# A nanobody against ribosomal protein bL21

The target is large ribosomal subunit protein bL21.

Target sequence: MSYAIVQISGKQYKVSEGDKITVARLEAEEGETVKITDVLLASNGTDVKIGEPLVAGAEVSIRITEHNRAPKIRVAKFKSKSKYRKVNGHKQLQTLVEVIKIKA

Starting nanobody, numbered sequentially along the chain: QVQLVESGGGLVQAGGSLRLSCAASGYTDSIFIMGWYRQAPGKERELVAGIFIGVDVIYYADSVKGRFTISRDNAKNTVYLQMNSLKPEDTAVYYCAAISSRNIYYLYWGQGTQVTVSS

Computed backbone of the complex, before any changes:
């Protein structure tokens, strides 16, 4: 069974194709595919490639499925009411992704 | 900078056991992999066992599965390789290795410790 260990935003994840994992917030839009080249280890079940420090030529493709991204609230809309509710985006520290392909 | 110091090598008869230690010192907070490689005379260096600290993944080469056990003492930034049922083909220089990441990735090697298994 194939898997890889990748680093995303300073954290490591063990991933296999089809996994749905939560990672640190990424910039990409929902539905986009992002290629992760920080591959620390890649296994195809029989052969293991270990990075020194990265596995050359390896990549993991992930698709952004969901951000917990706070809506941007326009100040003018709230200023027309006597009640103020400032919605800072909570620092959205997480993005849900699906692992599409591991190329090692 | 990270420094790795191996110990525990030596001469042992086939069927015997040894325990290797690798202590990491220096800027160890960003180490996320520690492991053991070995190199026998005339052969290429091969990965024997590794522990991925952040994800709790342990790897063993097929040639040592069931005989070697890697473990870690987090408080001392030390990894151990318990080597049981040793065979002459396990004879090699054993190297500790560590990978860290701060701004960029760094790979560190120890000096090596000789393991000799006599028949």
């Amino acid at each position: 069974m194939s898997y890889a260990i990748v680093q995303i935003s300073g954290k490591q994840y063990k991933v296999s194709e089809g996994d749905k994992i939560t990672v640190a917030r990424l910039e990409a839009e929902e539905g986009e595919t992002v290629k992760i080249t920080d591959v620390l280890l890649a296994s195809n079940g029989t052969d293991v490639k270990i990075g020194e420090p990265l596995v050359a030529g390896a990549e993991v493709s992930i698709r952004i499925t969901e951000h917990n991204r706070a809506p941007k609230i326009r100040v003018a809309k709230f200023k027309s009411k006597s009640k103020y509710r400032k919605v800072n985006g909570h620092k959205q520290l997480q993005t849900l992704v699906e692992v599409i392909k591991i190329k090692a | 900078q990270v420094q790795l110091v191996e110990s525990g090598g030596g001469l042992v008869q086939a069927g015997g056991s040894l325990r290797l230690s690798c202590a990491a010192s220096g800027y160890t907070d960003s180490i996320f992999i520690m492991g053991w490689y070995r190199q026998a005379p005339g052969k290429e260096r091969e990965l024997v066992a590794g522990i991925f600290i952040g994800v709790d993944v342990i790897y063993y080469a097929d040639s040592v599965k069931g005989r070697f056990t890697i473990s870690r003492d987090n408080a001392k930034n030390t990894v151990y390789l318990q080597m049981n049922s040793l065979k002459p083909e396990d004879t090699a220089v054993y190297y500790c290795a560590a990978i860290s990441s701060r701004n960029i990735y760094y790979l560190y090697w120890g000096q090596g410790t000789q393991v000799t298994v006599s028949s």

All structures and binding outcomes here are computed predictions, not measurements.

## CDR2 and the target strands

One would expect Y59Q+S101N to bind more weakly than the starting design, our first reference. There, binder Tyr59 in CDR2 rests against target Val48, and Ser101 in CDR3 hydrogen-bonds to target Gln7. The mutant has no reliable modelled pose, so we cannot trace the loss to either change.

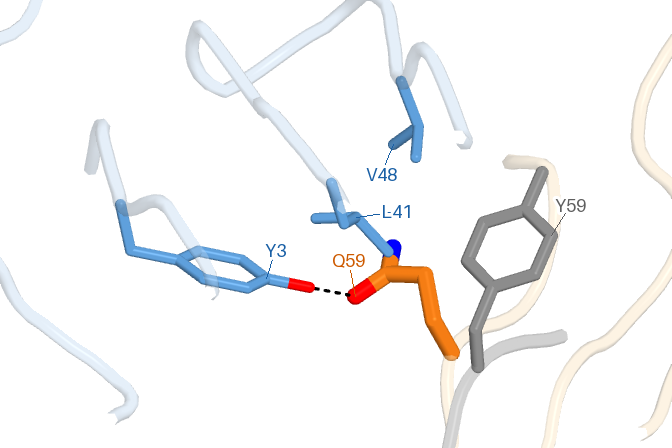
Y59Q near target Tyr3, Leu41 and Val48, with the old side chain gray, the new one orange and the target blue. These views use one predicted model apiece and draw its polar contacts as dashes; the discussion ignores those that don't recur across predictions.

With F52M, the predicted complex seems more loosely bound. Binder Phe52 lies on target Ile5 and Leu41, a hydrophobic patch formed by two strands. Methionine is also nonpolar but more flexible, and its contacts are unknown because the pose is uncertain.

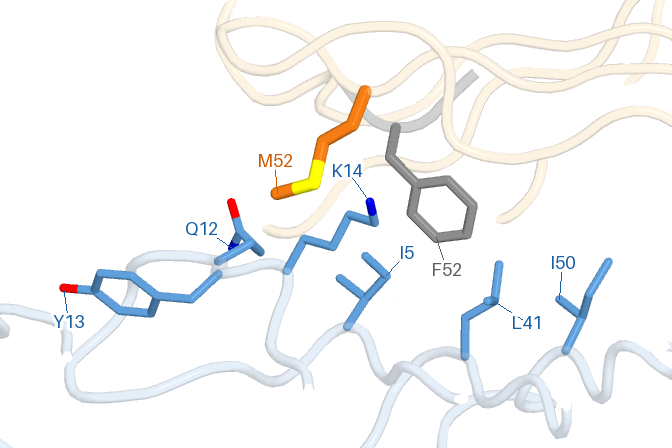
F52M near target Ile5, Gln12, Tyr13, Lys14, Leu41 and Ile50.

According to the prediction, F52S makes the binder no better or worse at holding the target, so the reference stands. Serine only grazes target Ile5, and the binder's Val55–Tyr13 and Ser101–Gln7 contacts disappear. Binder Val57 and Ile99 pick up target Tyr3 and Gly51, which may compensate for the missing ring.

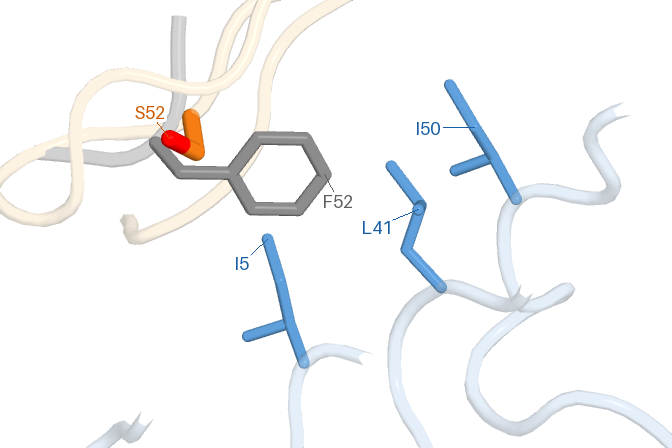
F52S near target Ile5, Leu41 and Ile50.

By the model's reckoning, F52L+V57D is a weaker binder than the reference. Binder Phe52 and Val57 both cover target Ile5, and Val57 also meets Lys14. Aspartate could pair with that lysine but would be costly to bury against isoleucine. Without a dependable pose, neither change can be singled out.

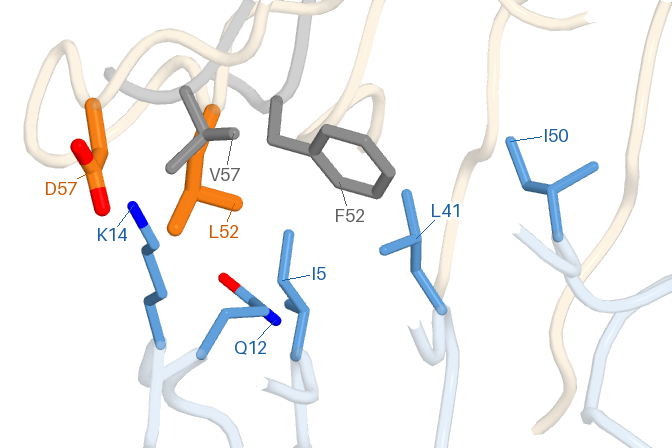
F52L+V57D near target Ile5, Gln12, Lys14, Leu41 and Ile50.

## Around target Leu40 and Pro53

I33R is expected to improve binding, and it becomes the reference. In CDR1, binder Ile33 only brushes target Leu40, whereas the longer arginine hydrogen-bonds to the backbone of target Gly51, plausibly anchoring that loop. Binder Tyr37, Phe52 and Ile104 gain packing on target Glu52, Leu40 and Gln7, respectively. Binder Tyr59 leaves target Val48, and Ser101 and Tyr105 give up their hydrogen bonds to target Gln7.

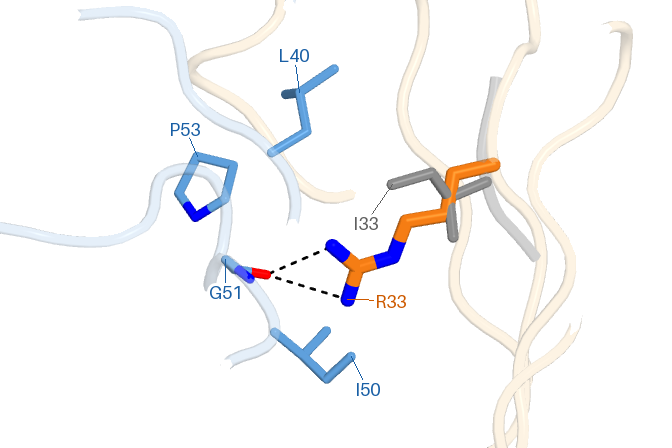
I33R near target Leu40, Ile50, Gly51 and Pro53.

After Y106F, the predicted affinity is about the same, and we keep the reference. Either ring at this CDR3 position scarcely reaches target Pro53, so the hydroxyl probably contributes little. Binder Tyr37 loses its packing on target Glu52 without evident cost.

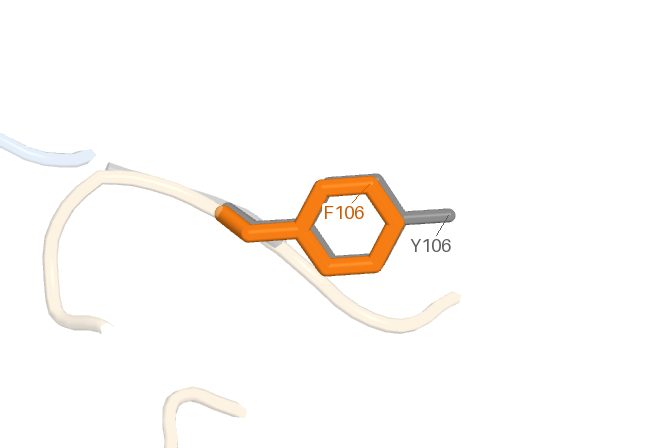
Y106F, with no target residue close enough to be drawn.

One would expect F32N to bind about as tightly as the reference, which stays. Binder Phe32 in CDR1 sits against target Gln12 and Leu40. Asparagine loses Leu40 but keeps Gln12, and hydrogen-bonds to both it and target Gln7. Polar contacts seem to replace nonpolar ones in a roughly even trade.

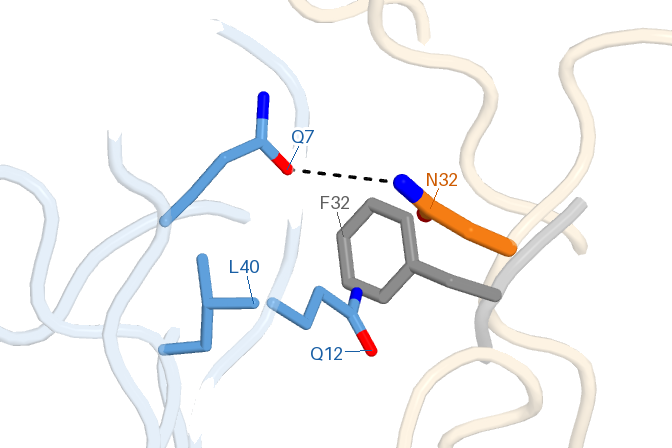
F32N near target Gln7, Gln12 and Leu40.

## The hydrophobic patch around target Ile5

With R33S+F52V, the modelled complex seems more loosely bound. Binder Ser33 makes no lasting contact in place of the arginine's bond to target Gly51. Val52 keeps target Ile5 but drops Leu40 and Leu41. Either loss could be responsible, and a regained salt bridge from binder Arg45 to target Glu52 does not make up the difference.

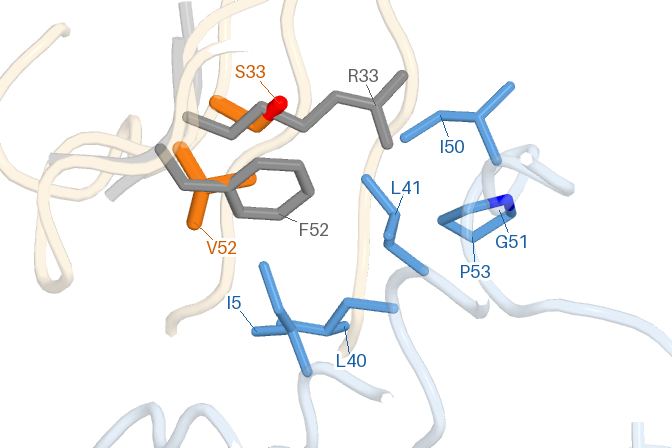
R33S+F52V near target Ile5, Leu40, Leu41, Ile50, Gly51 and Pro53.

According to the prediction, F52L alone makes the binder worse at holding the target. Leucine retains target Ile5 and Leu41 but misses Leu40, and binder Val57 slips off target Ile5 and Lys14. Hydrogen bonds to target Gln7 return, yet the net loss suggests that shape matters here as well as hydrophobicity.

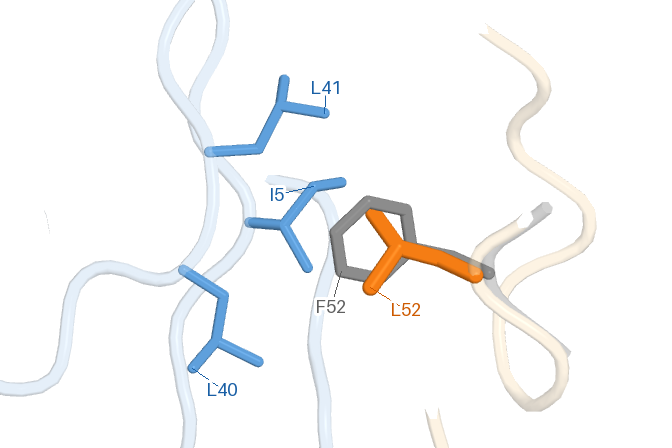
F52L near target Ile5, Leu40 and Leu41.

By the model's reckoning, V55A is a weaker binder than the reference. Binder Val55 in CDR2 nestles against target Ile5, Tyr13 and Lys14, while alanine only skims Gln12. A lone methyl group is probably too small to cover this surface.

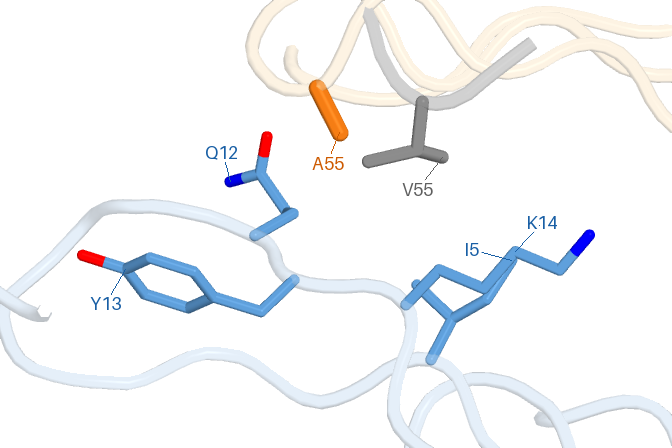
V55A near target Ile5, Gln12, Tyr13 and Lys14.

F32S+V55W is expected to leave binding much as it is, and is not kept. Binder Ser32 exchanges packing on target Gln12 and Leu40 for a hydrogen bond to Gln12. Trp55 preserves the valine's contacts and adds target Gln12. There appears to be room for a large ring, although the two changes could be offsetting each other.

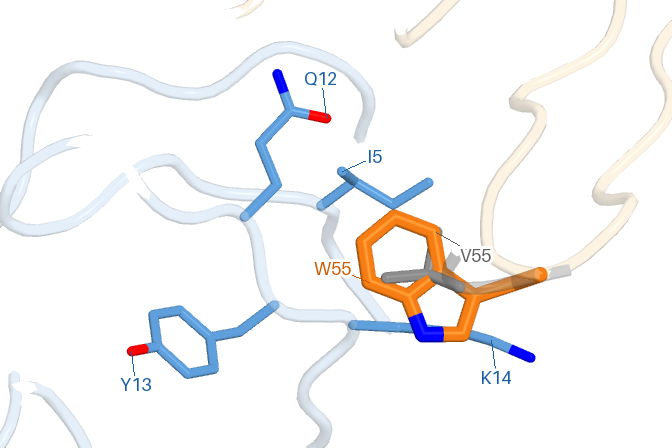
V55W near target Ile5, Gln12, Tyr13 and Lys14.

## Target Gln7, Gln12 and their neighbors

After S101Q, the computed affinity is essentially unchanged, as is our reference. Serine and glutamine alike make only glancing contact with target Gln7, Gly10 and Gln12. The longer polar side chain finds no new partner.

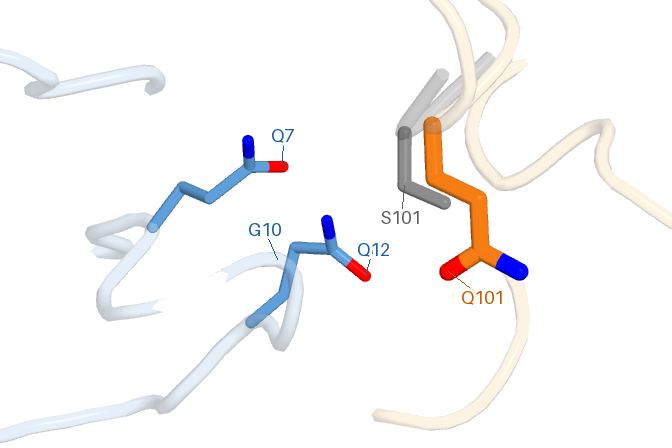
S101Q near target Gln7, Gly10 and Gln12.

One would expect F52N to bind more weakly than the reference. Asparagine keeps target Ile5 but loses Leu40 and Leu41, and binder Ile104 leaves target Gln7 and Asp38. Binder Asp62 also approaches the like-charged target Asp47. These costs seem to outweigh new hydrogen bonds from binder Arg33 and Ser101. The earlier tolerance of serine at 52 came before I33R, when the ring did not yet pack against Leu40.

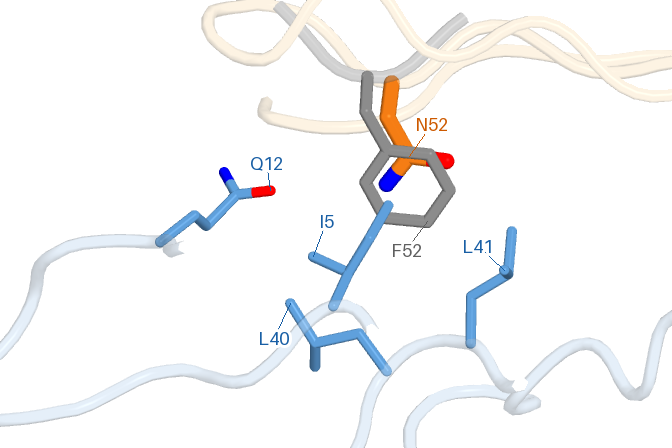
F52N near target Ile5, Gln12, Leu40 and Leu41.

With S101T+Y105K, the predicted complex seems more loosely bound. Binder Thr101 stays as peripheral as the serine. Lys105 keeps the tyrosine's contact with target Leu54 but loses its hydrogen bond to Asp38, and forms no salt bridge despite the opposite charges. Binder Phe52 also leaves target Leu40. Neither change is tested alone, so the cause remains open.

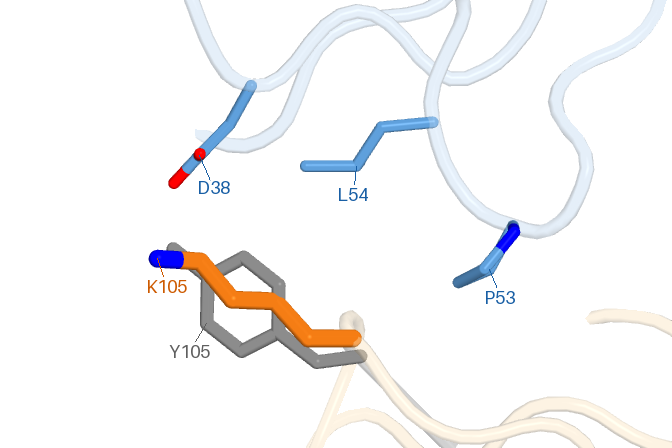
Y105K near target Asp38, Pro53 and Leu54.

According to the prediction, I104L makes the binder no better or worse at holding the target, and isoleucine stays. In CDR3, leucine keeps target Gln7 and Asp38 and adds Leu54, while binder Tyr105 loses its hydrogen bond to Asp38. Either branched shape seems to fit.

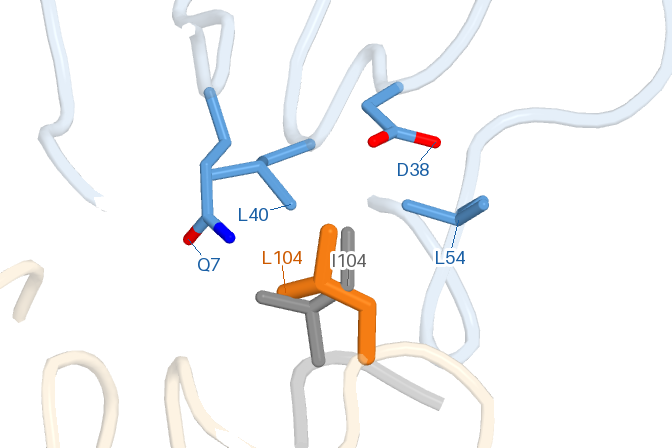
I104L near target Gln7, Asp38, Leu40 and Leu54.

By the model's reckoning, F32L is a much stronger binder, and it replaces the reference. Leucine retains target Gln12 and Leu40 and adds Gln7. The backbones of binder Leu32 and Ile53 now both hydrogen-bond to target Gln12. The smaller side chain may let CDR1 and CDR2 settle closer while preserving the Leu40 packing that asparagine and serine give up.

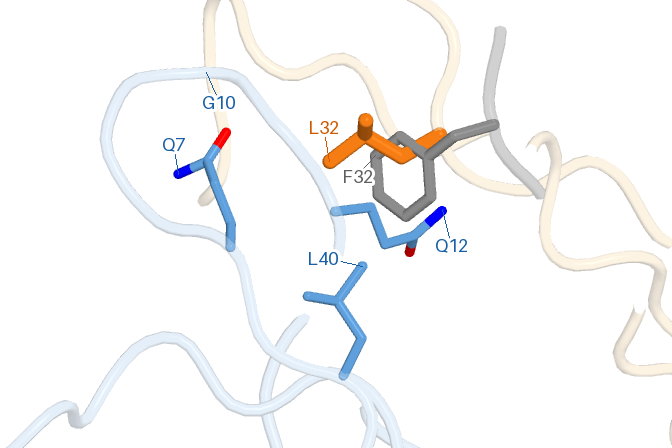
F32L near target Gln7, Gly10, Gln12 and Leu40.

## The target loop from Gly51 to Leu54

R33T+F52V is expected to weaken binding greatly. Binder Thr33 has no stable contact to replace the bond to target Gly51, and Val52 holds only target Ile5. The new backbone bonds to target Gln12 vanish too, as does the packing of binder Tyr37 on target Glu52. This suggests that those contacts depend on Arg33, Phe52 or both.

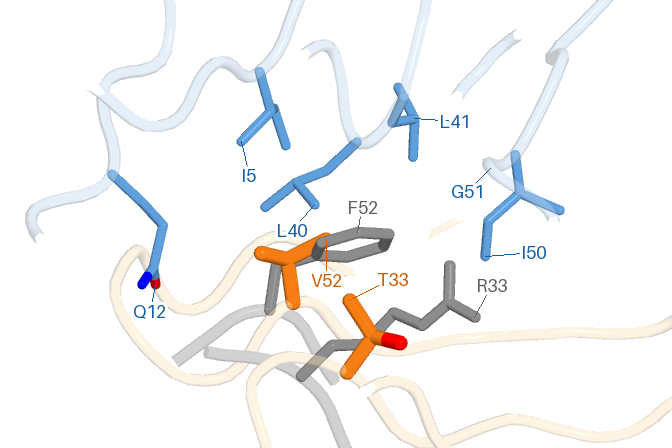
R33T+F52V near target Ile5, Gln12, Leu40, Leu41, Ile50 and Gly51.

After Y105R+L107F, the predicted affinity is higher, and both CDR3 changes are kept. Binder Tyr105 lies against target Leu54, whereas arginine only brushes it and Pro53. Phe107 keeps the leucine's contact with target Glu52 and adds Pro53, and binder Val55 gains packing on target Lys14. An aromatic ring against proline is often favorable, but the gain belongs to the pair, since neither change is isolated.

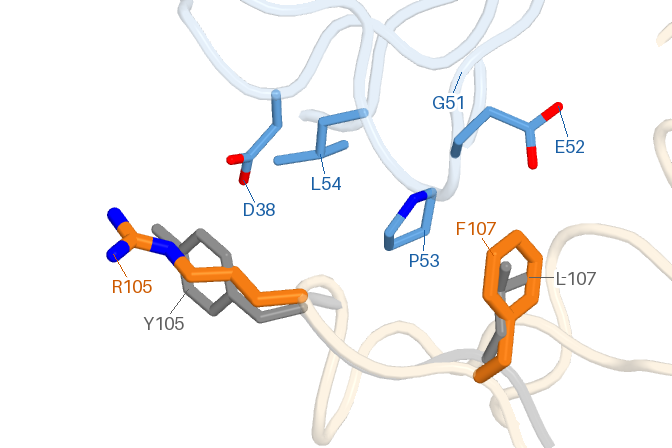
Y105R+L107F near target Asp38, Gly51, Glu52, Pro53 and Leu54.

## What bL21 wants from a binder

The best design overall carries F32L+I33R+Y105R+L107F. It is predicted to bind far better than the starting nanobody, with a confidently modelled interface.

Final sequence: QVQLVESGGGLVQAGGSLRLSCAASGYTDSILRMGWYRQAPGKERELVAGIFIGVDVIYYADSVKGRFTISRDNAKNTVYLQMNSLKPEDTAVYYCAAISSRNIRYFYWGQGTQVTVSS

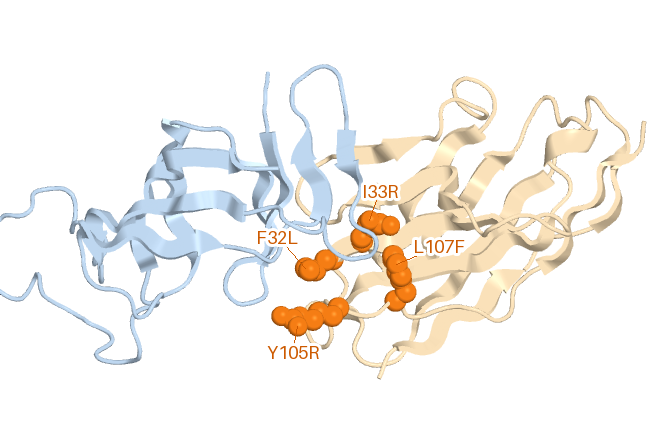
The final complex, with the target pale blue, the binder pale orange and side chains that differ from the start as orange spheres.

The predictions favor nonpolar cover over target Ile5, Leu40 and Leu41, flanked by hydrogen bonds involving the backbone. On the binder, that means phenylalanine at 52, leucine at 32 to pack while the backbone bonds to target Gln12, and arginine at 33 to reach the target Gly51 backbone. Position 55 suits a hydrophobic side chain of at least valine's size, beside Val57. Arg105 and Phe107 are favored together along target Glu52 to Leu54. Binder positions 101, 104 and 106 tolerate the conservative single changes tried, without gain.

The predictions argue against alanine at 55, against replacing Phe52 once Arg33 is present, and especially against shrinking 33 and 52 together. They also caution against chasing side-chain hydrogen bonds to target Gln7 at the expense of packing, since several mutants gain such bonds and still have lower predicted affinity.